# Reading a nanobody interface with a DUF1440 protein

The target is a DUF1440 domain-containing protein from the Terrabacteria group.

Target sequence: MGSTTPLGAVVRGLVAGAVGTLAMDALLYARYRHGGGQENWRRWEFSGDVHGWDDAPAPAQVGRRLVEGVFQRKLPDSRARLVNNITHWAYGIVAGASYGLLAGSTSKPRVSFGPLFGAGVWATGYVVLPPAGLYKQIWKYDRVTLAKDLSAHLLYGTTTAAAFAALARR

Starting nanobody, numbered sequentially along its chain: EVQLVESGGGLVQPGGSLTLSCAASGFNFDDYNMAWYRQAPGKKRELVAGVFTKGSTRYMDSVKGRFTISRDNAKNSVYLQMNSLRAEDTAVYYCAAGHSVGPYAAYWGQGTLVTVSS

Predicted starting complex, target first:
């Protein structure tokens, strides 16, 4: 009964989201190497390929807009790598907290919620990012790109759910 | 199946020129930023030049004014015009592709050797 408090669910969700993010990044790194990328994991994970805003991926651009909007100042190109790292990990961890609140409101967290959660996170990107100019509408991407992106998010969601369930057992 | 095939490498004298080409297939080329990286023996791989989907370009400082990157979306190809070559430009040059507007994806070619030597 007390093991499903809102604070406990959030804390477990934060940890679960971190584990899920790591699992997703392991898959993405494997794909990076298969596609011919040559950076070691440490440099790749910390955005070694991000050299400025022109080549920065969506997490960096979202973080840039948030920081520049709140503080009313432009961020230099040298910050793109840092902002990408922070936004990517914060998003995965915060989404995990959201999962924890939802799953923790049930009497028994189920790993089967994971794929649904991951698909939801995946779908949210194609709802939220196109109006911001950071993604195109989903029908403008080739099916392989969409399938790879979805599978990475399914791994994230499933791993998050499994980690949350493991933590919920005490 | 994604493929990036580089060509145009070879032996050239200092002060000479080469044009590298990269033919891409297996993805929607218009949606990808394209770049050339290079790696000299015993050194870390470094970004040489990038051309973004909207047409802007970026160059490392040591090649500005000597190298020009361009893309031809109709031919799914990216080019690196290298002029005023120096011995320091000797490296294996790699074509790379990555999304800038969309989910993460990164692809690399096998590389083409450029040797600048008298």

All structures and binding outcomes here are computer predictions, not measurements.

## CDR2 and the target loop around Asp54

What happens with Phe52Arg, which puts a positive charge where the binder's ring rests against target Asp54 and Asp55? Predicted affinity is lower than for the starting design, which remains the reference, the best design so far. Arg52 forms a salt bridge with Asp54, but the binder loses contacts with target Tyr32, His51 and Asp55. One charge pair apparently cannot make up for the ring's fit.

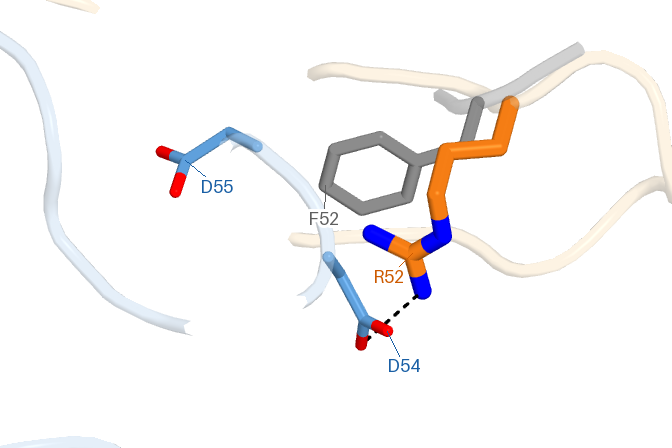
Phe52Arg beside target Asp54 and Asp55, with the old side chain gray, the new one orange and target residues blue. Only one of the repeated predictions is pictured each time, with dashes for its possible hydrogen bonds; the text counts only contacts that most of the models share.

How does the binder respond to Arg58His together with Tyr107Gln? Arg58 lies against target His51, hydrogen-bonds to its backbone and pairs with Asp55, while Tyr107 in CDR3 only grazes target Gly35 and Lys148. Predicted affinity is far lower. No reliable bound arrangement emerges, so contacts cannot apportion the blame.

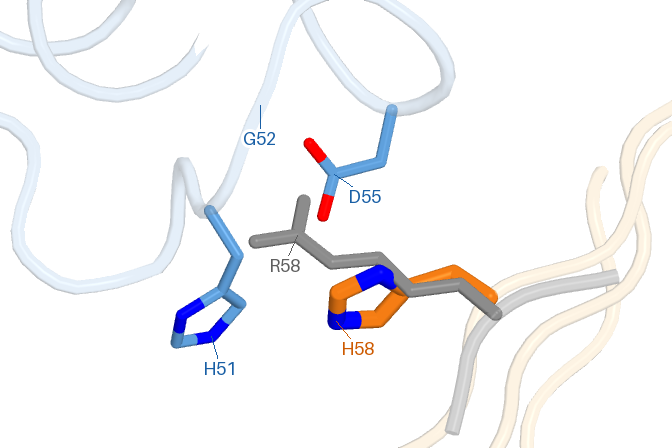
Arg58His with target His51, Gly52 and Asp55.

What does Arg58His do alone, at that same contact with target His51 and Asp55? It lowers predicted affinity, though less severely, suggesting that Tyr107Gln added to the previous loss. His58 only brushes His51, and hydrogen bonds from the framework to target Tyr32 and Gly35 disappear. Histidine, shorter and mostly neutral, probably lacks the reach and charge this site needs.

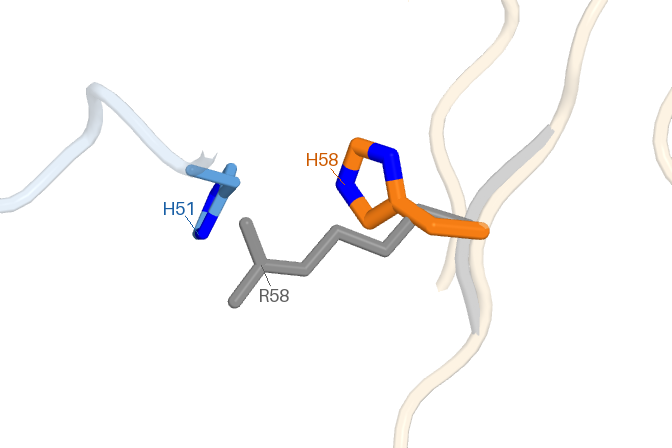
Arg58His near target His51, with the two binders superimposed.

## CDR3 and the target's aromatic residues

In CDR3, Val101 sits against target Tyr135 and makes a backbone hydrogen bond to target Tyr141. What comes of enlarging it with Val101Trp? Predicted affinity ends up far lower. The binder cannot be placed with confidence, perhaps because the rigid double ring is too bulky here.

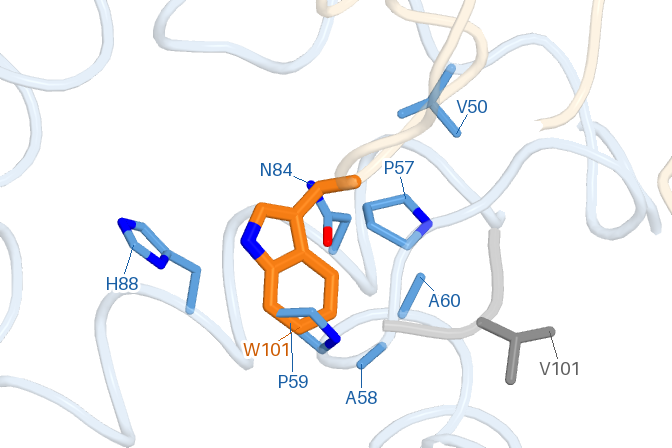
Val101Trp overlaid on the reference pose, with target residues including Val50, Pro57, Asn84 and His88.

Binder Tyr104 both leans on target Trp44 and hydrogen-bonds to it. How does Tyr104Leu compare? Its predicted affinity is lower, and its placement is uncertain. Leucine is hydrophobic but has neither ring nor hydroxyl, and either absence could matter.

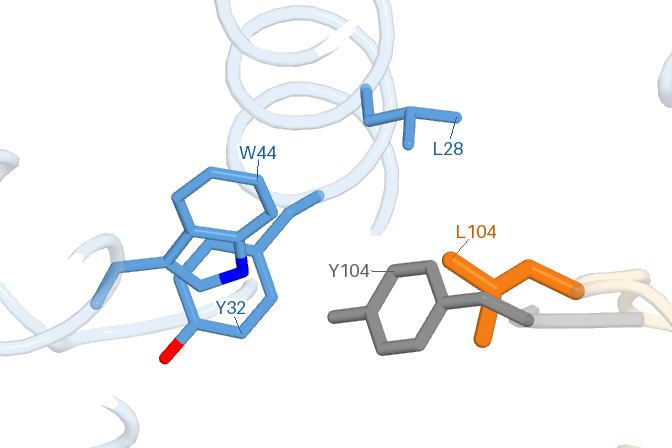
Tyr104Leu with target Leu28, Tyr32 and Trp44.

What if Arg58Thr and Val101Pro arrive together, altering the contacts with target His51 and Asp55 and with target Tyr135 and Tyr141? This round gives far lower predicted affinity and no dependable complex. Threonine removes a charge and proline constrains the backbone, but their effects cannot be separated.

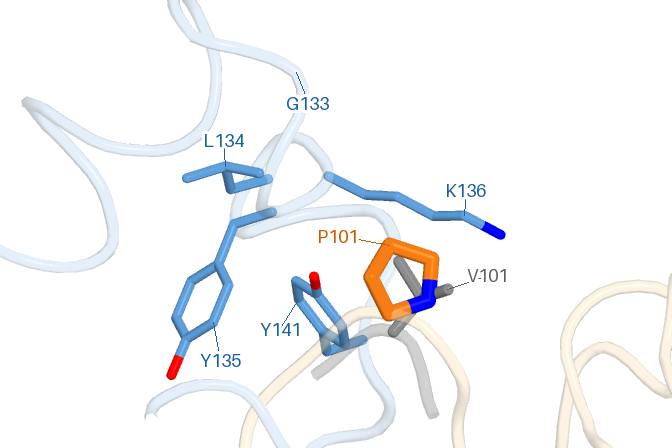
Val101Pro beside target Leu134, Tyr135 and Tyr141.

And Val101Gln, which swaps the valine against target Tyr135 for a longer, polar side chain? Predicted affinity is higher, and this variant becomes the reference. Gln101 keeps the backbone bond to target Tyr141, rests on Leu134 and hydrogen-bonds to the backbone of Gly133. That added bond plausibly outweighs the loss of binder Pro103's contact with Tyr141.

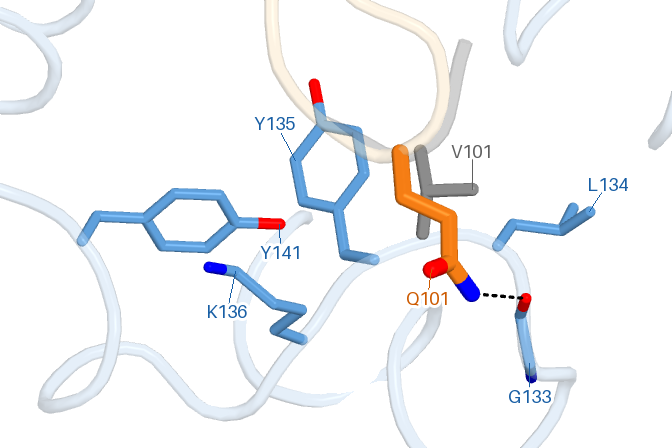
Val101Gln beside target Gly133, Leu134, Tyr135 and Tyr141.

Next door, binder Gly102 lightly touches target Leu134, Tyr135 and Tyr141. What follows from Gly102Asp? Predicted affinity is far lower than the reference's. Asp102 finds no lasting partner, the binder shifts, and Gln101 loses both its hydrogen bonds, although new contacts form elsewhere. The loop may depend on glycine's small size or its unusual backbone freedom.

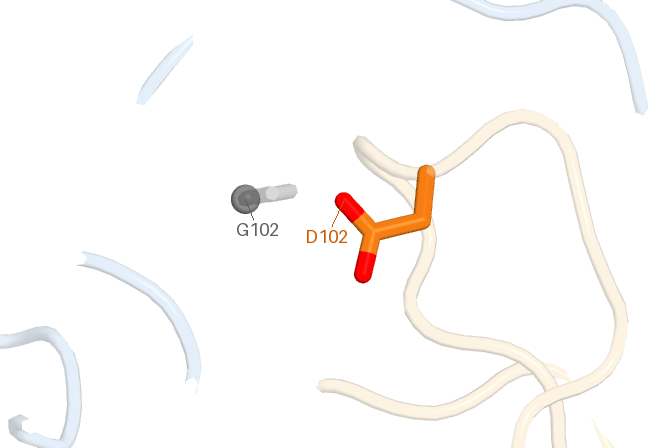
Gly102Asp in superimposed binders, with no target residue near enough to draw.

How does Tyr104Met fare, setting a flexible chain where the ring meets target Trp44? The answer is far lower predicted affinity, with no well-defined binding position. As with leucine, hydrophobicity alone seems insufficient.

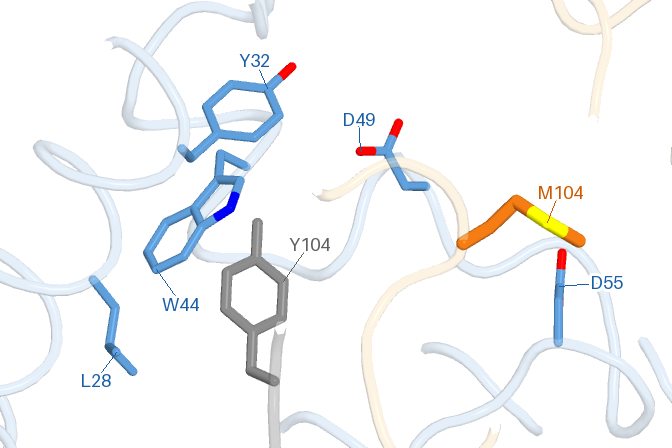
Tyr104Met overlaid on the reference pose, with target Leu28, Tyr32, Trp44, Asp49 and Asp55.

What about Tyr104Phe, which keeps the ring against target Trp44 and removes the hydroxyl? Predicted affinity is about the same, and the reference keeps its tyrosine. Phe104 nestles among target Leu28, Tyr32 and Trp44 without the hydrogen bond. Read alongside leucine and methionine, this points to the aromatic ring as the important feature.

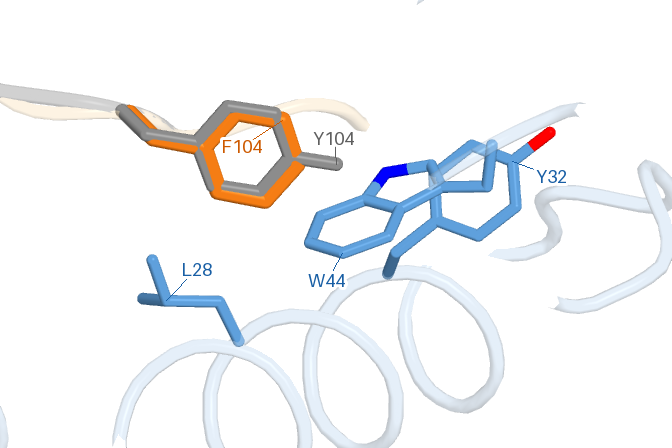
Tyr104Phe with target Leu28, Tyr32 and Trp44.

## Across the three binding loops

Asp31 in CDR1 forms a salt bridge with target Lys136, while Gln101 hydrogen-bonds to target Gly133 and Tyr141. What results from Asp31Ile with Gln101Ile? The pair leaves predicted affinity far lower. Ile31 touches target Lys136 and Tyr141, and Ile101 touches Tyr135 and Tyr141, but the binder moves and gives up contacts with target His51. The lost polar interactions may be responsible, though neither replacement is tested alone.

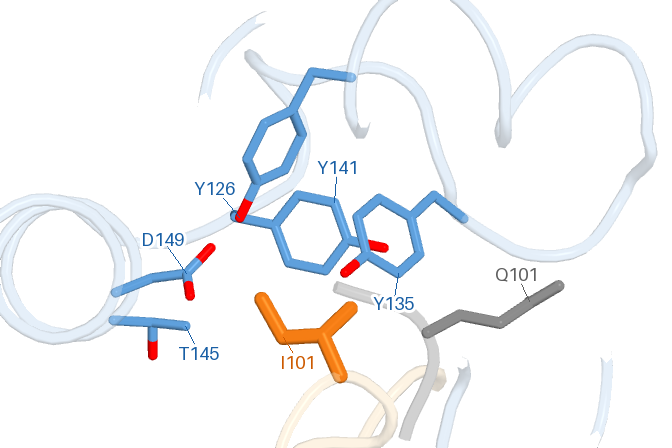
Gln101Ile in superimposed binders, with target Tyr126, Tyr135, Tyr141, Thr145 and Asp149.

Gly98 in CDR3 has no consistent contact with the target. What does Gly98Phe change? Predicted affinity is higher, so Phe98 joins Gln101 in the reference. The ring lies against target Asp49, probably filling space that glycine left empty. Two glycines in one loop can thus respond quite differently to gaining a side chain.

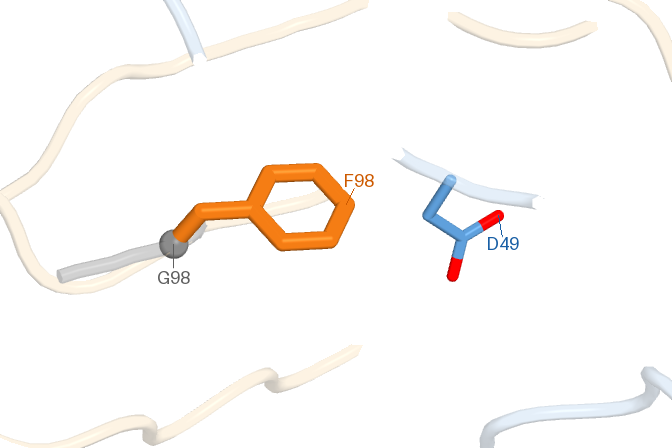
Gly98Phe beside target Asp49.

How does this reference take Asn33Pro with Tyr104Met? Binder Asn33 skims target Asp54 and Asp55, and Tyr104 still engages target Trp44. Predicted affinity comes out far lower, and no convincing complex appears. Methionine was already costly alone, so the proline's share is unknown.

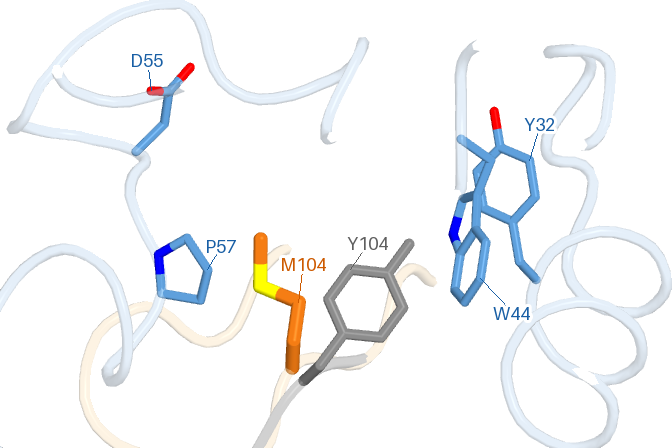
Tyr104Met with target Tyr32, Trp44, Asp55 and Pro57.

What of Phe52Tyr with Gln101Arg, changing the ring on target Asp54 and Asp55 and the side chain at target Gly133 and Leu134? Together they give higher predicted affinity, and both enter the reference. Tyr52 preserves the ring's packing, while Arg101 retains only the backbone bond to target Tyr141. Binder Ser56 gains a hydrogen bond to target Asp54 as Arg58 loses a salt bridge there, and binder Asp31 settles against target Lys136. These adjustments may help, but the contacts do not clearly explain the gain, and neither replacement can be credited alone.

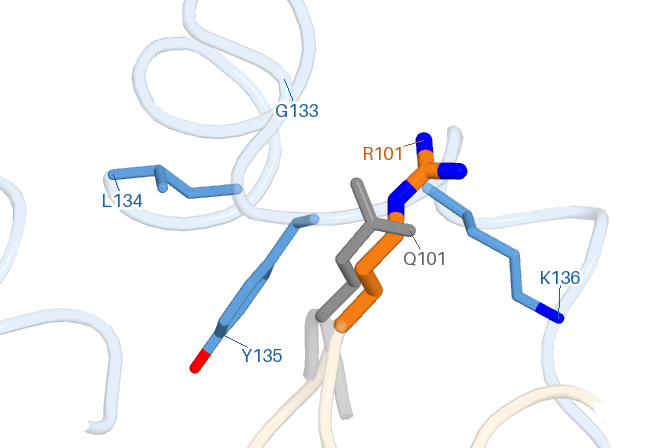
Gln101Arg with target Gly133, Leu134, Tyr135 and Lys136.

With binder Arg101 holding target Tyr141 through its backbone, what does Arg101Met do? Predicted affinity is lower, so arginine stays. Met101 contacts target Tyr126, Tyr135, Tyr141, Thr145 and Asp149, but the binder shifts. Its Pro103 leaves Tyr135 and Thr145, and its Asp31 approaches the like-charged target Asp142. Methionine's packing seems to come at its neighbors' expense.

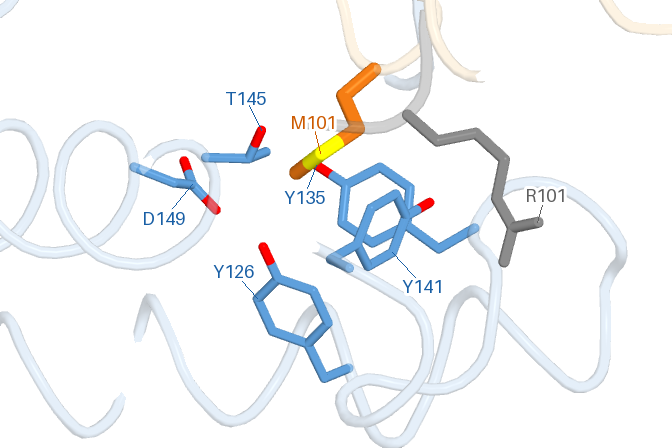
Arg101Met in superimposed binders, with target Tyr126, Tyr135, Tyr141, Thr145 and Asp149.

What happens when Phe98Tyr, at the contact with target Asp49, accompanies Gly102Asp, next to target Leu134, Tyr135 and Tyr141? Predicted affinity is far lower, and neither is kept. In the shifted complex, Tyr98 only grazes target Asp49 and His51, Asp102 has no stable partner, and Arg101 loses its backbone bond to Tyr141. Given its earlier result, Gly102Asp could account for this, leaving tyrosine's effect unresolved.

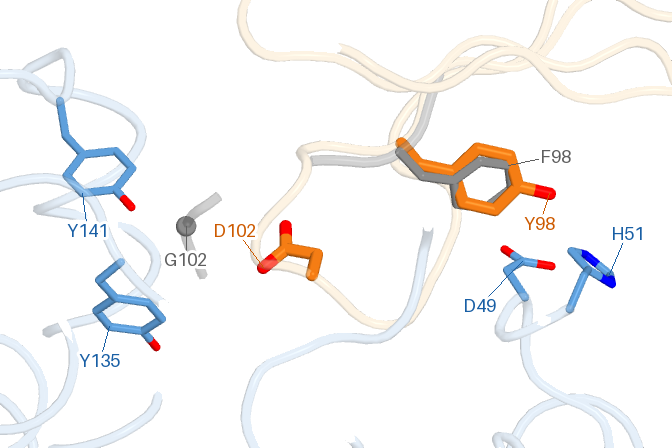
Phe98Tyr and Gly102Asp with target Asp49, His51, Tyr135 and Tyr141.

## The whole interface

The best design of the series carries Phe52Tyr, Gly98Phe and Val101Arg, and its predicted affinity is far higher than that of the start.

Its sequence: EVQLVESGGGLVQPGGSLTLSCAASGFNFDDYNMAWYRQAPGKKRELVAGVYTKGSTRYMDSVKGRFTISRDNAKNSVYLQMNSLRAEDTAVYYCAAFHSRGPYAAYWGQGTLVTVSS

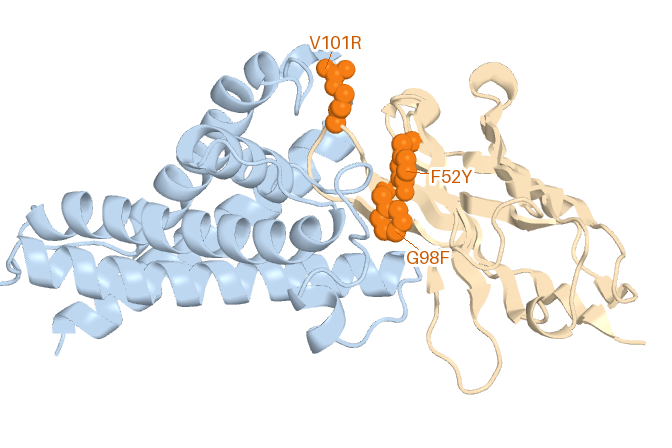
The final complex, with the target pale blue, the binder pale orange and side chains that differ from the start as orange spheres.

What, then, does this target want from a binder? The predictions favor aromatic rings at three binder positions: 52 against target Asp54 and Asp55, 98 against Asp49, and 104 against Trp44, where tyrosine and phenylalanine serve about equally. They favor arginine at 58, which in the final complex lies on target His51 and pairs with Asp77. At 101 they prefer a long, polar side chain, glutamine or (alongside Tyr52) arginine, with the backbone bond to target Tyr141 intact. Glycine is favored at 102, next to Pro103's contacts with target Tyr135, Thr145 and Asp149.

Around these positions, binder Asp31 pairs with target Lys136, and His99 meets target Tyr141. The framework also takes part, with Tyr37 and Leu47 on target His51, Arg45 on Gln38 and Trp108 along Gly35 to Gly37, although no round varies these framework residues.

The predictions argue against arginine at 52, histidine at 58, tryptophan or methionine at 101, aspartate at 102, and leucine or methionine at 104. More broadly, they disfavor gaining a salt bridge or extra packing at one residue when it unseats contacts across the rest of the interface.